# Shaping a minibinder against a bacterial LprI-like protein

The starting design was a 92-residue helical minibinder, modelled with its second and third helices lying against a mostly helical face of the target, a bacterial lysozyme inhibitor LprI-like N-terminal domain-containing protein. All structures and mutational effects described here came from computation, not from experiment.

Target sequence: MKLTKGALAFFLFLNYLSPASAETQYELNKAACDQLQKSDNSLNKVYQQVIARYKDDQTFISQFTTAQKKWIAFRDAYVASMYIPQYKESYGSVLPMCQCYMLEHITLDRIKQLQVWLDGVAEGDVCVGSVKS

Starting binder: MTLEELYEEVLKELEKIVKISEKGESPVIGIVKLEGFLDHEAFEAEDEDAKELLYIFFILLFKAMKGEDIREAVEEARKKAEKLLKKVKERE

Predicted structure:
């Protein structure tokens, strides 16, 4: 999930946390990056399930693999545009948490896209393409 | 986690990062996780070498995200992490 209007409010909320949560930023960073790891594991699982379901169509596998590699490159480049080295000091100690949240958000969206290849599309959808029913 | 365990883990993960990158896969998730650990240590320890390692990791992360060659940055990070590990072992 992208933190659109809530992104600024989310950062302001964290900055207003009491001193009693000083160890909490470390814990928040770790929790966010653990969640990212879980979402990446889930993505890889869904991706491999699609590969297995379509294993007899090597032309599709080639195209699907290419799409996934380009998507990973997009994800990484997009997050790099959000957290620029020249601006590092303005991000503060929340930076790892925010990077992991954004990577997770984009990864969860991709899981939904790939899930279609396992679930199929609605009957009558004329734009089904290669998606199996 | 002790500081010795932290820097040993950093060195171990740097080797994984090189292998992943040599395969043409994205090492980004592994790098950002290490950045998170190092950010905590650099902030708590006020250690200039730890802050330098964190800066190298920030550069490493951005190079990885842009698909650039990370080998030089990984080697710099490795050398700094080894220096930190040695310093920690000397203090016991």
């Amino acid at each position: 999930m992208k933190l659109t209007k809530g992104a600024l409010a989310f950062f302001l909320f964290l900055n207003y946390l009491s001193p009693a949560s000083a160890e909490t930023q470390y814990e928040l960073n770790k929790a966010a990056c653990d969640q990212l790891q879980k979402s990446d594991n889930s993505l890889n699982k869904v991706y491999q399930q699609v590969i297995a379901r379509y294993k007899d169509d090597q032309t599709f596998i080639s195209q699907f693999t290419t799409a996934q590699k380009k998507w990973i490159a997009f994800r990484d480049a997009y997050v790099a545009s959000m957290y620029i080295p020249q601006y590092k000091e303005s991000y503060g100690s929340v930076l790892p948490m925010c990077q992991c949240y954004m990577l997770e958000h984009i990864t969860l969206d991709r899981i939904k896209q790939l899930q279609v290849w396992l679930d199929g599309v609605a009957e009558g959808d004329v734009c089904v393409g290669s998606v199996k029913s | 986690m002790t500081l010795e365990e932290l820097y040993e883990e950093v060195l171990k993960e740097l080797e994984k990062i090189v292998k992943i990158s040599e395969k043409g896969e994205s090492p980004v998730i592994g790098i950002v996780k290490l950045e998170g650990f190092l950010d905590h240590e650099a902030f708590e320890a006020e250690d200039e070498d730890a802050k330098e390692l964190l800066y190298i990791f920030f550069i490493l992360l951005f190079k990885a995200m842009k698909g650039e060659d990370i080998r030089e940055a990984v080697e710099e990070a490795r050398k700094k992490a080894e220096k930190l590990l040695k310093k920690v072992k000397e203090r016991e």

In the loop before helix 2, the binder's Ser26 formed a hydrogen bond with the target's Asp76, and the binder's Val28 rested against the same aspartate. Further along helix 2, Ile29 met the target's Leu36 and Asp40, Val32 its Gln99 and Cys100, and His40 its Tyr26. From helix 3, Phe58 reached the target's Pro85 and Lys88, Phe62 its Pro85, and Met65 its Asp76 and Ala80.

Each round introduced mutations into the best design so far, called the reference, and compared the variant with it.

## Along helix 2

In round 1, the E44M change was predicted to hurt binding. The binder's Glu44 had no stable contact with the target, yet with methionine there the complex could not be modelled reliably. The contacts did not explain the loss, and the starting design remained the reference.

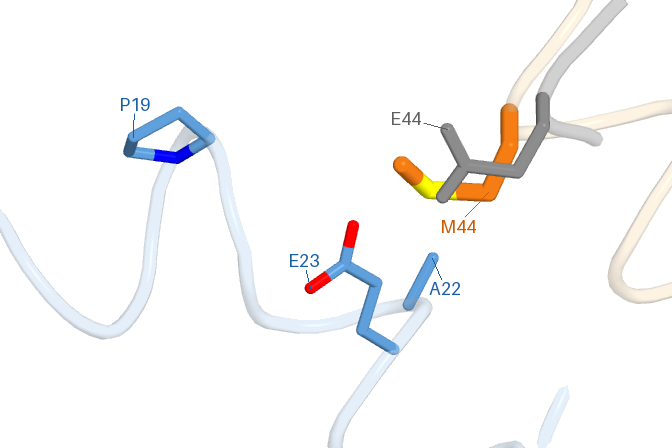
E44M near the target's Pro19, Ala22 and Glu23, with the old side chain in gray, the new one in orange and target residues in blue. Only one of the repeated predictions is pictured each time, with dashes for its possible hydrogen bonds; the description keeps to bonds found in a majority of the models.

Round 2 set F37E against the reference, and predicted binding was stronger. The binder's Phe37 had only grazed the target's Tyr26, whereas glutamate settled against it. Elsewhere, the binder's Met65 gained a backbone-to-backbone hydrogen bond with the target's Ala77. A flexible side chain with a polar tip may fit beside this tyrosine more easily than a rigid ring does. F37E was carried forward.

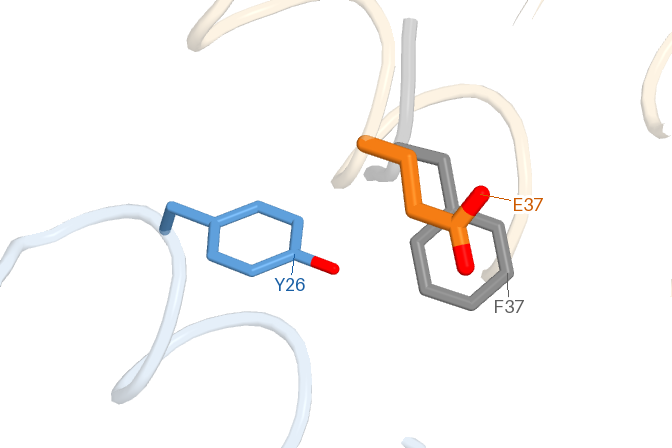
F37E beside the target's Tyr26.

After G36W and H40M in round 3, the binder was expected to show a large loss in affinity. Its Gly36 had lain just within reach of the target's Tyr26, Asn29 and Pro96, and its His40 had leaned on that tyrosine. The variant had no dependable placement and was dropped. Glycine lets a helix approach another surface closely, so tryptophan may have been too bulky, although its effect could not be separated from that of H40M.

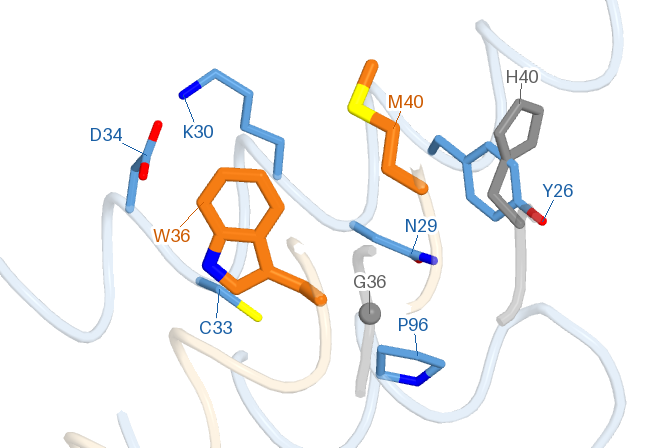
G36W and H40M among the target's Tyr26, Asn29, Cys33 and Pro96.

## Across helices 2 and 3

In round 4, the combination of E37N, F43A and F58L was predicted to hurt binding severely. In the reference, the binder's Glu37 lay against the target's Tyr26, Phe43 brushed the target's Ser93, and Phe58 now rested on the target's Lys88 and Leu95. With all three side chains made smaller, no convincing complex emerged. Several contacts may have loosened together, and none of the mutations was kept.

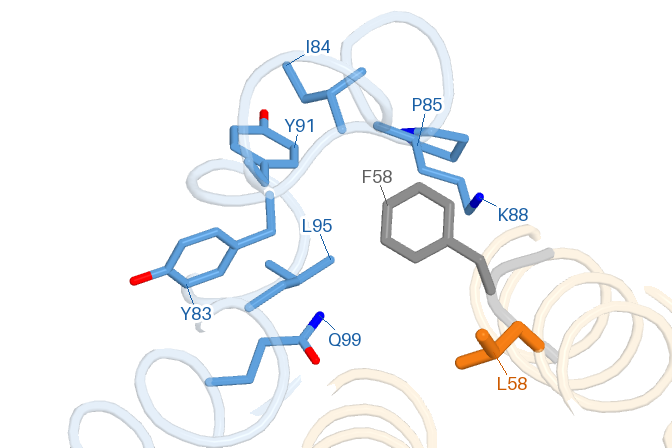
F58L, with the variant laid onto the earlier pose, near the target's Pro85, Lys88 and Leu95.

Round 5 compared E37Q and F58A with the reference, and modelled binding was far weaker. The binder's position on the target became uncertain. Glutamine kept roughly the shape of glutamate but removed the charge beside the target's Tyr26, while alanine removed the ring that had reached the target's Lys88 and Leu95. Lost nonpolar contact was a plausible cause, but so was the lost charge. The reference stood.

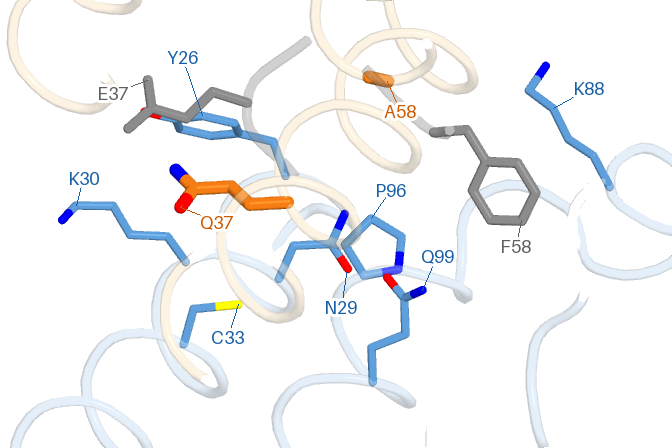
F58A and E37Q, superimposed on the earlier pose, with the target's Tyr26, Lys30, Lys88 and Pro96.

After Y55Q in round 6, computed affinity was about level with the reference. Tyrosine and glutamine alike made only glancing contact with the target's Lys88, which suggested that the ring at binder position 55 contributed little. The binder's Met65 also lost its contact with the target's Asp76, at no evident cost. The mutation was not retained.

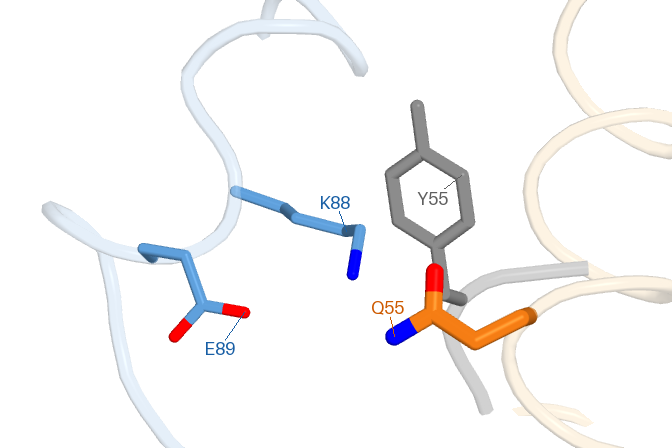
Y55Q next to the target's Lys88 and Glu89.

In round 7, the V28N and F58W changes were predicted to hurt binding greatly. The binder's Val28 had sat against the target's Asp76, and its Phe58 against the target's Lys88 and Leu95, but the variant could not be placed with any certainty. Asparagine is polar and a poor helix former, and tryptophan needs more room than phenylalanine, so either could have disturbed the fit. Both were discarded.

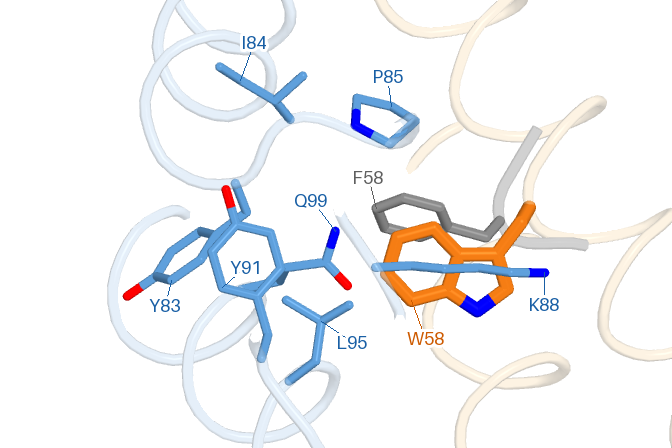
F58W among the target's Tyr83, Pro85, Lys88 and Leu95.

Round 8 paired F58W with M65K, and predicted binding was weaker than for the reference. The binder's Met65 had covered the target's Asp76, Val79 and Ala80 while hydrogen bonding through its backbone to the target's Ala77. Lysine might seem a natural partner for aspartate, but much of that patch was nonpolar, and burying a charge is costly. The variant gave no reliable complex and was set aside. Tryptophan at position 58 had now appeared in two weaker variants, though never alone.

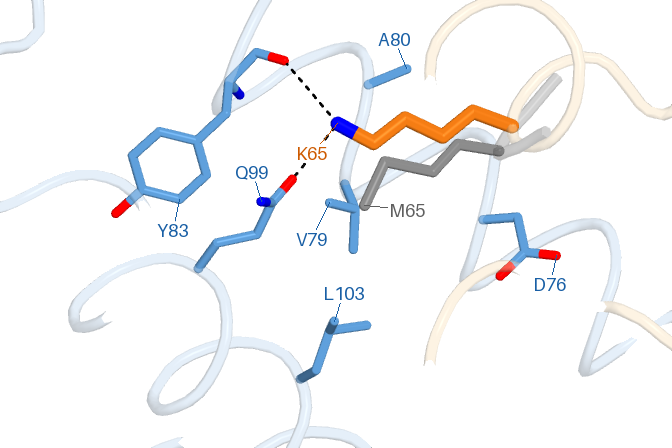
M65K facing the target's Asp76, Val79, Ala80 and Leu103.

## The loop beside the target's Asp76

After S26G in round 9, the binder was expected to lose a great deal of affinity. Its Ser26 had hydrogen bonded to the target's Asp76, and with glycine no well-defined binding mode remained. Glycine has no hydroxyl to offer a carboxylate and also makes a loop more flexible, so serine probably helped to hold this end of the interface in place. Ser26 stayed.

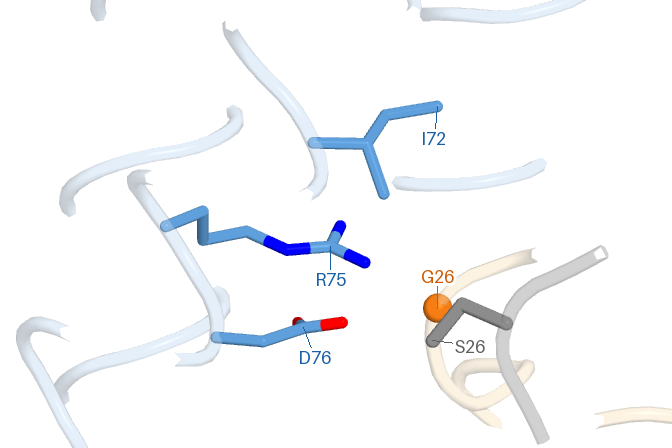
S26G, with the variant laid onto the earlier pose, near the target's Ile72, Arg75 and Asp76.

## Facing the target from Ala80 to Leu95

In round 10, the F43E and I59E changes were predicted to help binding. The binder's Glu43 skimmed the target's Ser93 just as phenylalanine had, and its Glu59 lightly touched the target's Pro85, where isoleucine had made no lasting contact. Such faint contacts did little to explain the gain, and neither mutation could be credited alone. Both entered the reference.

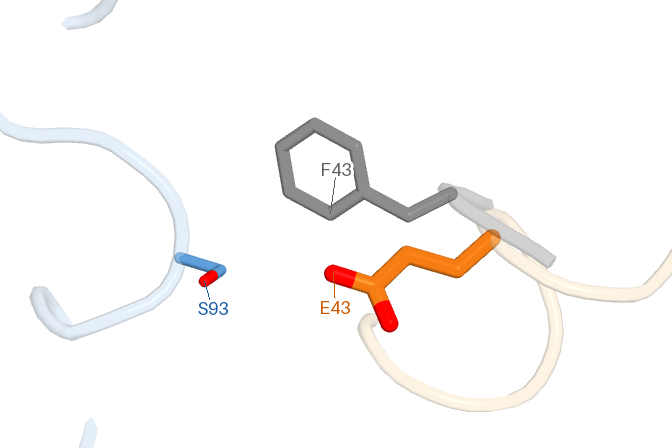
F43E beside the target's Ser93.

Round 11 set H40N, F58I and E59L against this new reference, and modelled binding was far stronger. The binder's Asn40 kept the contact that histidine had made with the target's Tyr26. Its Phe58 had by then been resting only on the target's Lys88, whereas Ile58 engaged the target's Pro85 and Leu95, and Leu59 closed onto the proline that Glu59 had merely grazed. Branched aliphatic side chains plausibly suited this nonpolar patch.

The changes spread across the interface. The binder's Glu37 and Asp39 gained hydrogen bonds to the target's Tyr26 and Ser93, respectively, and its Met65 reached the target's Leu103, while its Val32 drew away from the target's Gln99. The gain belonged to the three mutations as a set, and all were carried forward.

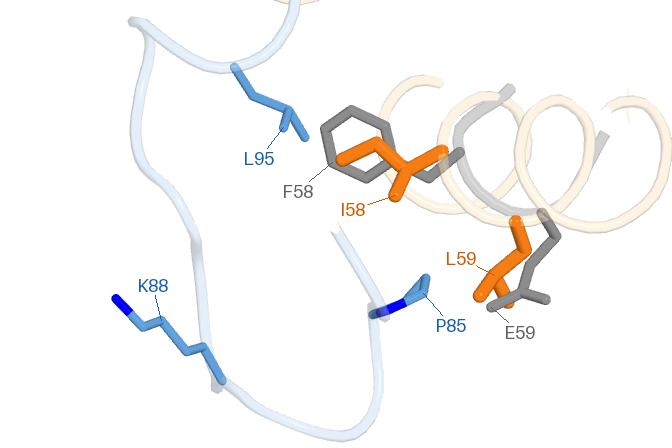
F58I and E59L with the target's Pro85, Lys88 and Leu95.

After K66V in round 12, the binder showed a predicted loss in affinity. Lysine and valine both made only marginal contact with the target's Ala80, so the cause seemed to be indirect. The binder's Tyr55 gained contact with the target's Lys88, but its Glu37 lost the hydrogen bond to the target's Tyr26, and its Phe62 parted from the target's Ile84. Valine is less at home in a helix than lysine and may have altered how the binder sat. Lys66 was kept.

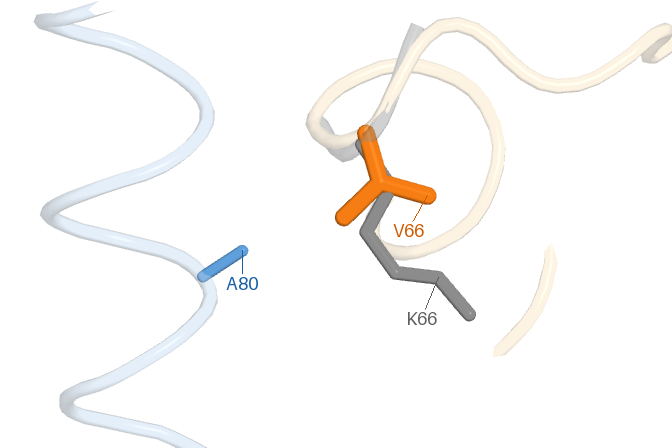
K66V near the target's Ala80.

## The loop and the helices together

In round 13, the S26L, K33H and N40D changes were predicted to hurt binding badly. The binder adopted a different pose. Its Leu26 brushed the target's Asn44 and Gln48, and the hydrogen bond to the target's Asp76 passed from Ser26 to His33, whose lysine predecessor had skirted the target's Cys33, Asp34 and Gln37. The binder's Asp40 had no persistent contact, whereas Asn40 had met the target's Tyr26. Changing both ends of the interface may have let the binder slip, and the variant was dropped.

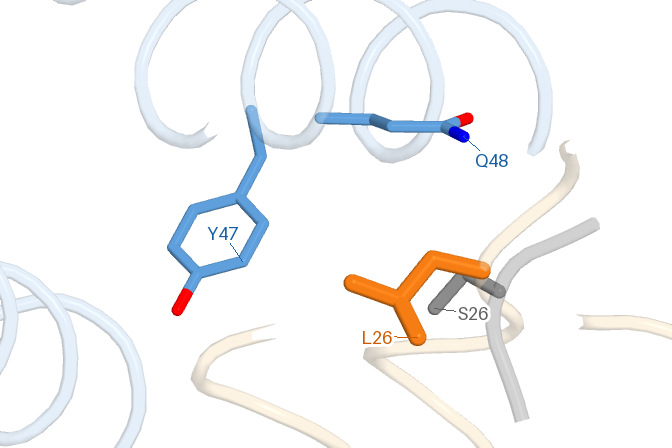
S26L, with the old binder laid onto the new pose, near the target's Tyr47 and Gln48.

Round 14 compared I29H, E35M and I58M with the reference, and computed binding was far weaker. The binder's Ile29 had lain against the target's Leu36 and Asp40, its Glu35 against the target's Pro96, and its Ile58 against the target's Pro85 and Leu95. No trustworthy arrangement was found for the variant. The compact isoleucines may have fitted better than a polar ring or a long, flexible chain, but no single cause was isolated. The reference was unchanged.

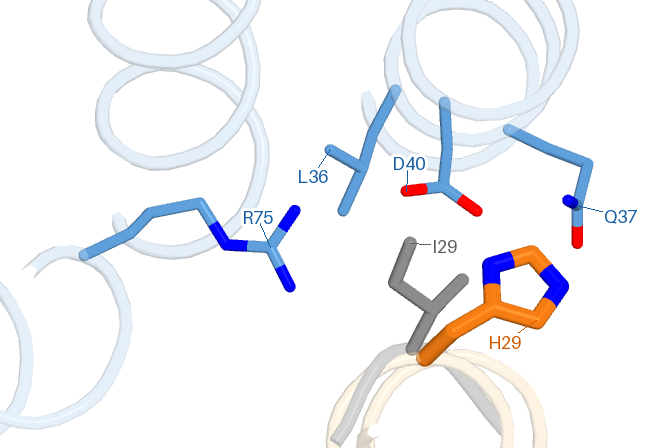
I29H, superimposed on the earlier pose, with the target's Leu36, Gln37, Asp40 and Arg75.

After K33Q in round 15, the binder was expected to roughly match the reference in affinity. Glutamine kept lysine's light contacts with the target's Cys33 and Gln37 but not the one with its Asp34. The positive charge apparently added little despite that nearby acid. The mutation was not adopted.

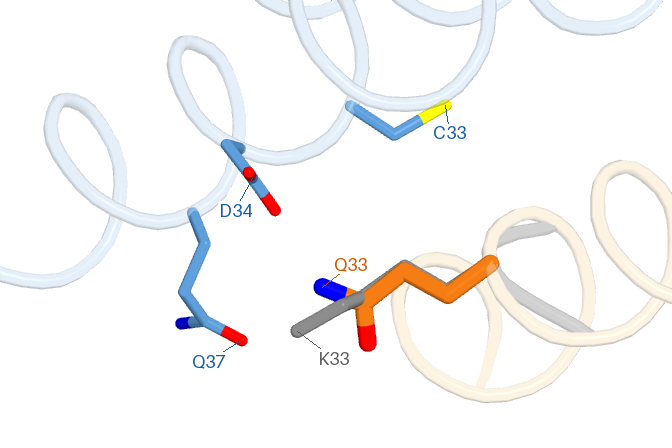
K33Q beside the target's Cys33, Asp34 and Gln37.

In round 16, the S26K and N40M changes were predicted to hurt binding sharply. Again the binder sat differently. In place of serine's hydrogen bond to the target's Asp76, Lys26 made a backbone hydrogen bond with the target's Asn44 and lay against its Gln48. The binder's Met40 lost contact with the target's Tyr26 and found no steady replacement. This was consistent with a positioning role for Ser26, although N40M may have contributed. Neither mutation was kept.

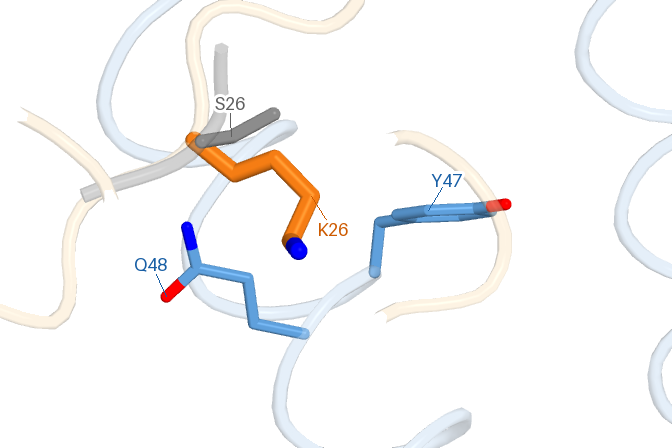
S26K, with the old binder laid onto the new pose, near the target's Tyr47 and Gln48.

## The whole interface

The best design of the series was the round 11 variant, predicted to bind far more strongly than the start and modelled with a confident interface. It differed from the start by F37E, H40N, F43E, F58I and I59L.

Final binder: MTLEELYEEVLKELEKIVKISEKGESPVIGIVKLEGELDNEAEEAEDEDAKELLYIFILLLFKAMKGEDIREAVEEARKKAEKLLKKVKERE

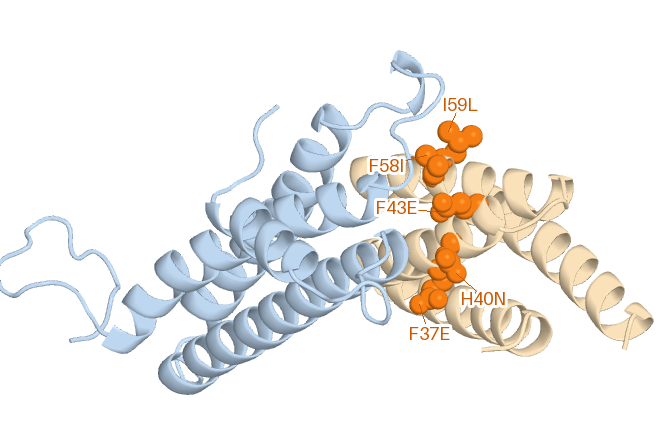
The final complex, with the target in pale blue, the binder in pale orange and the side chains that differ from the start as orange spheres.

The predictions favored a nonpolar centre with hydrogen bonds at either end. At one end, they called for a small hydroxyl-bearing side chain, the binder's Ser26, facing the target's Asp76. Every variant lacking it ranked far lower, including the single mutation to glycine. At the other end, they preferred glutamate to phenylalanine at binder position 37, beside the target's Tyr26. The best design also placed Asn40 against that tyrosine and Asp39 against the target's Ser93.

In between, the favored binder used medium-sized aliphatic side chains: Val28 at the target's Asp76, Ile29 at its Leu36, Ile58 and Leu59 around its Pro85, and Met65 across its Val79, Ala80 and Leu103. Those preferences rested on combined mutations, while the binder's Val32, Asp39 and Phe62 made contacts but were never varied. Binder positions 33 and 55, at the rim, tolerated glutamine.

The predictions argued against replacing the binder's Ser26 and against E44M and K66V, even though positions 44 and 66 had little or no contact with the target. With less certainty, they also disfavored tryptophan at binder positions 36 and 58, alanine at 58, and polar or charged side chains at 28, 29 and 65.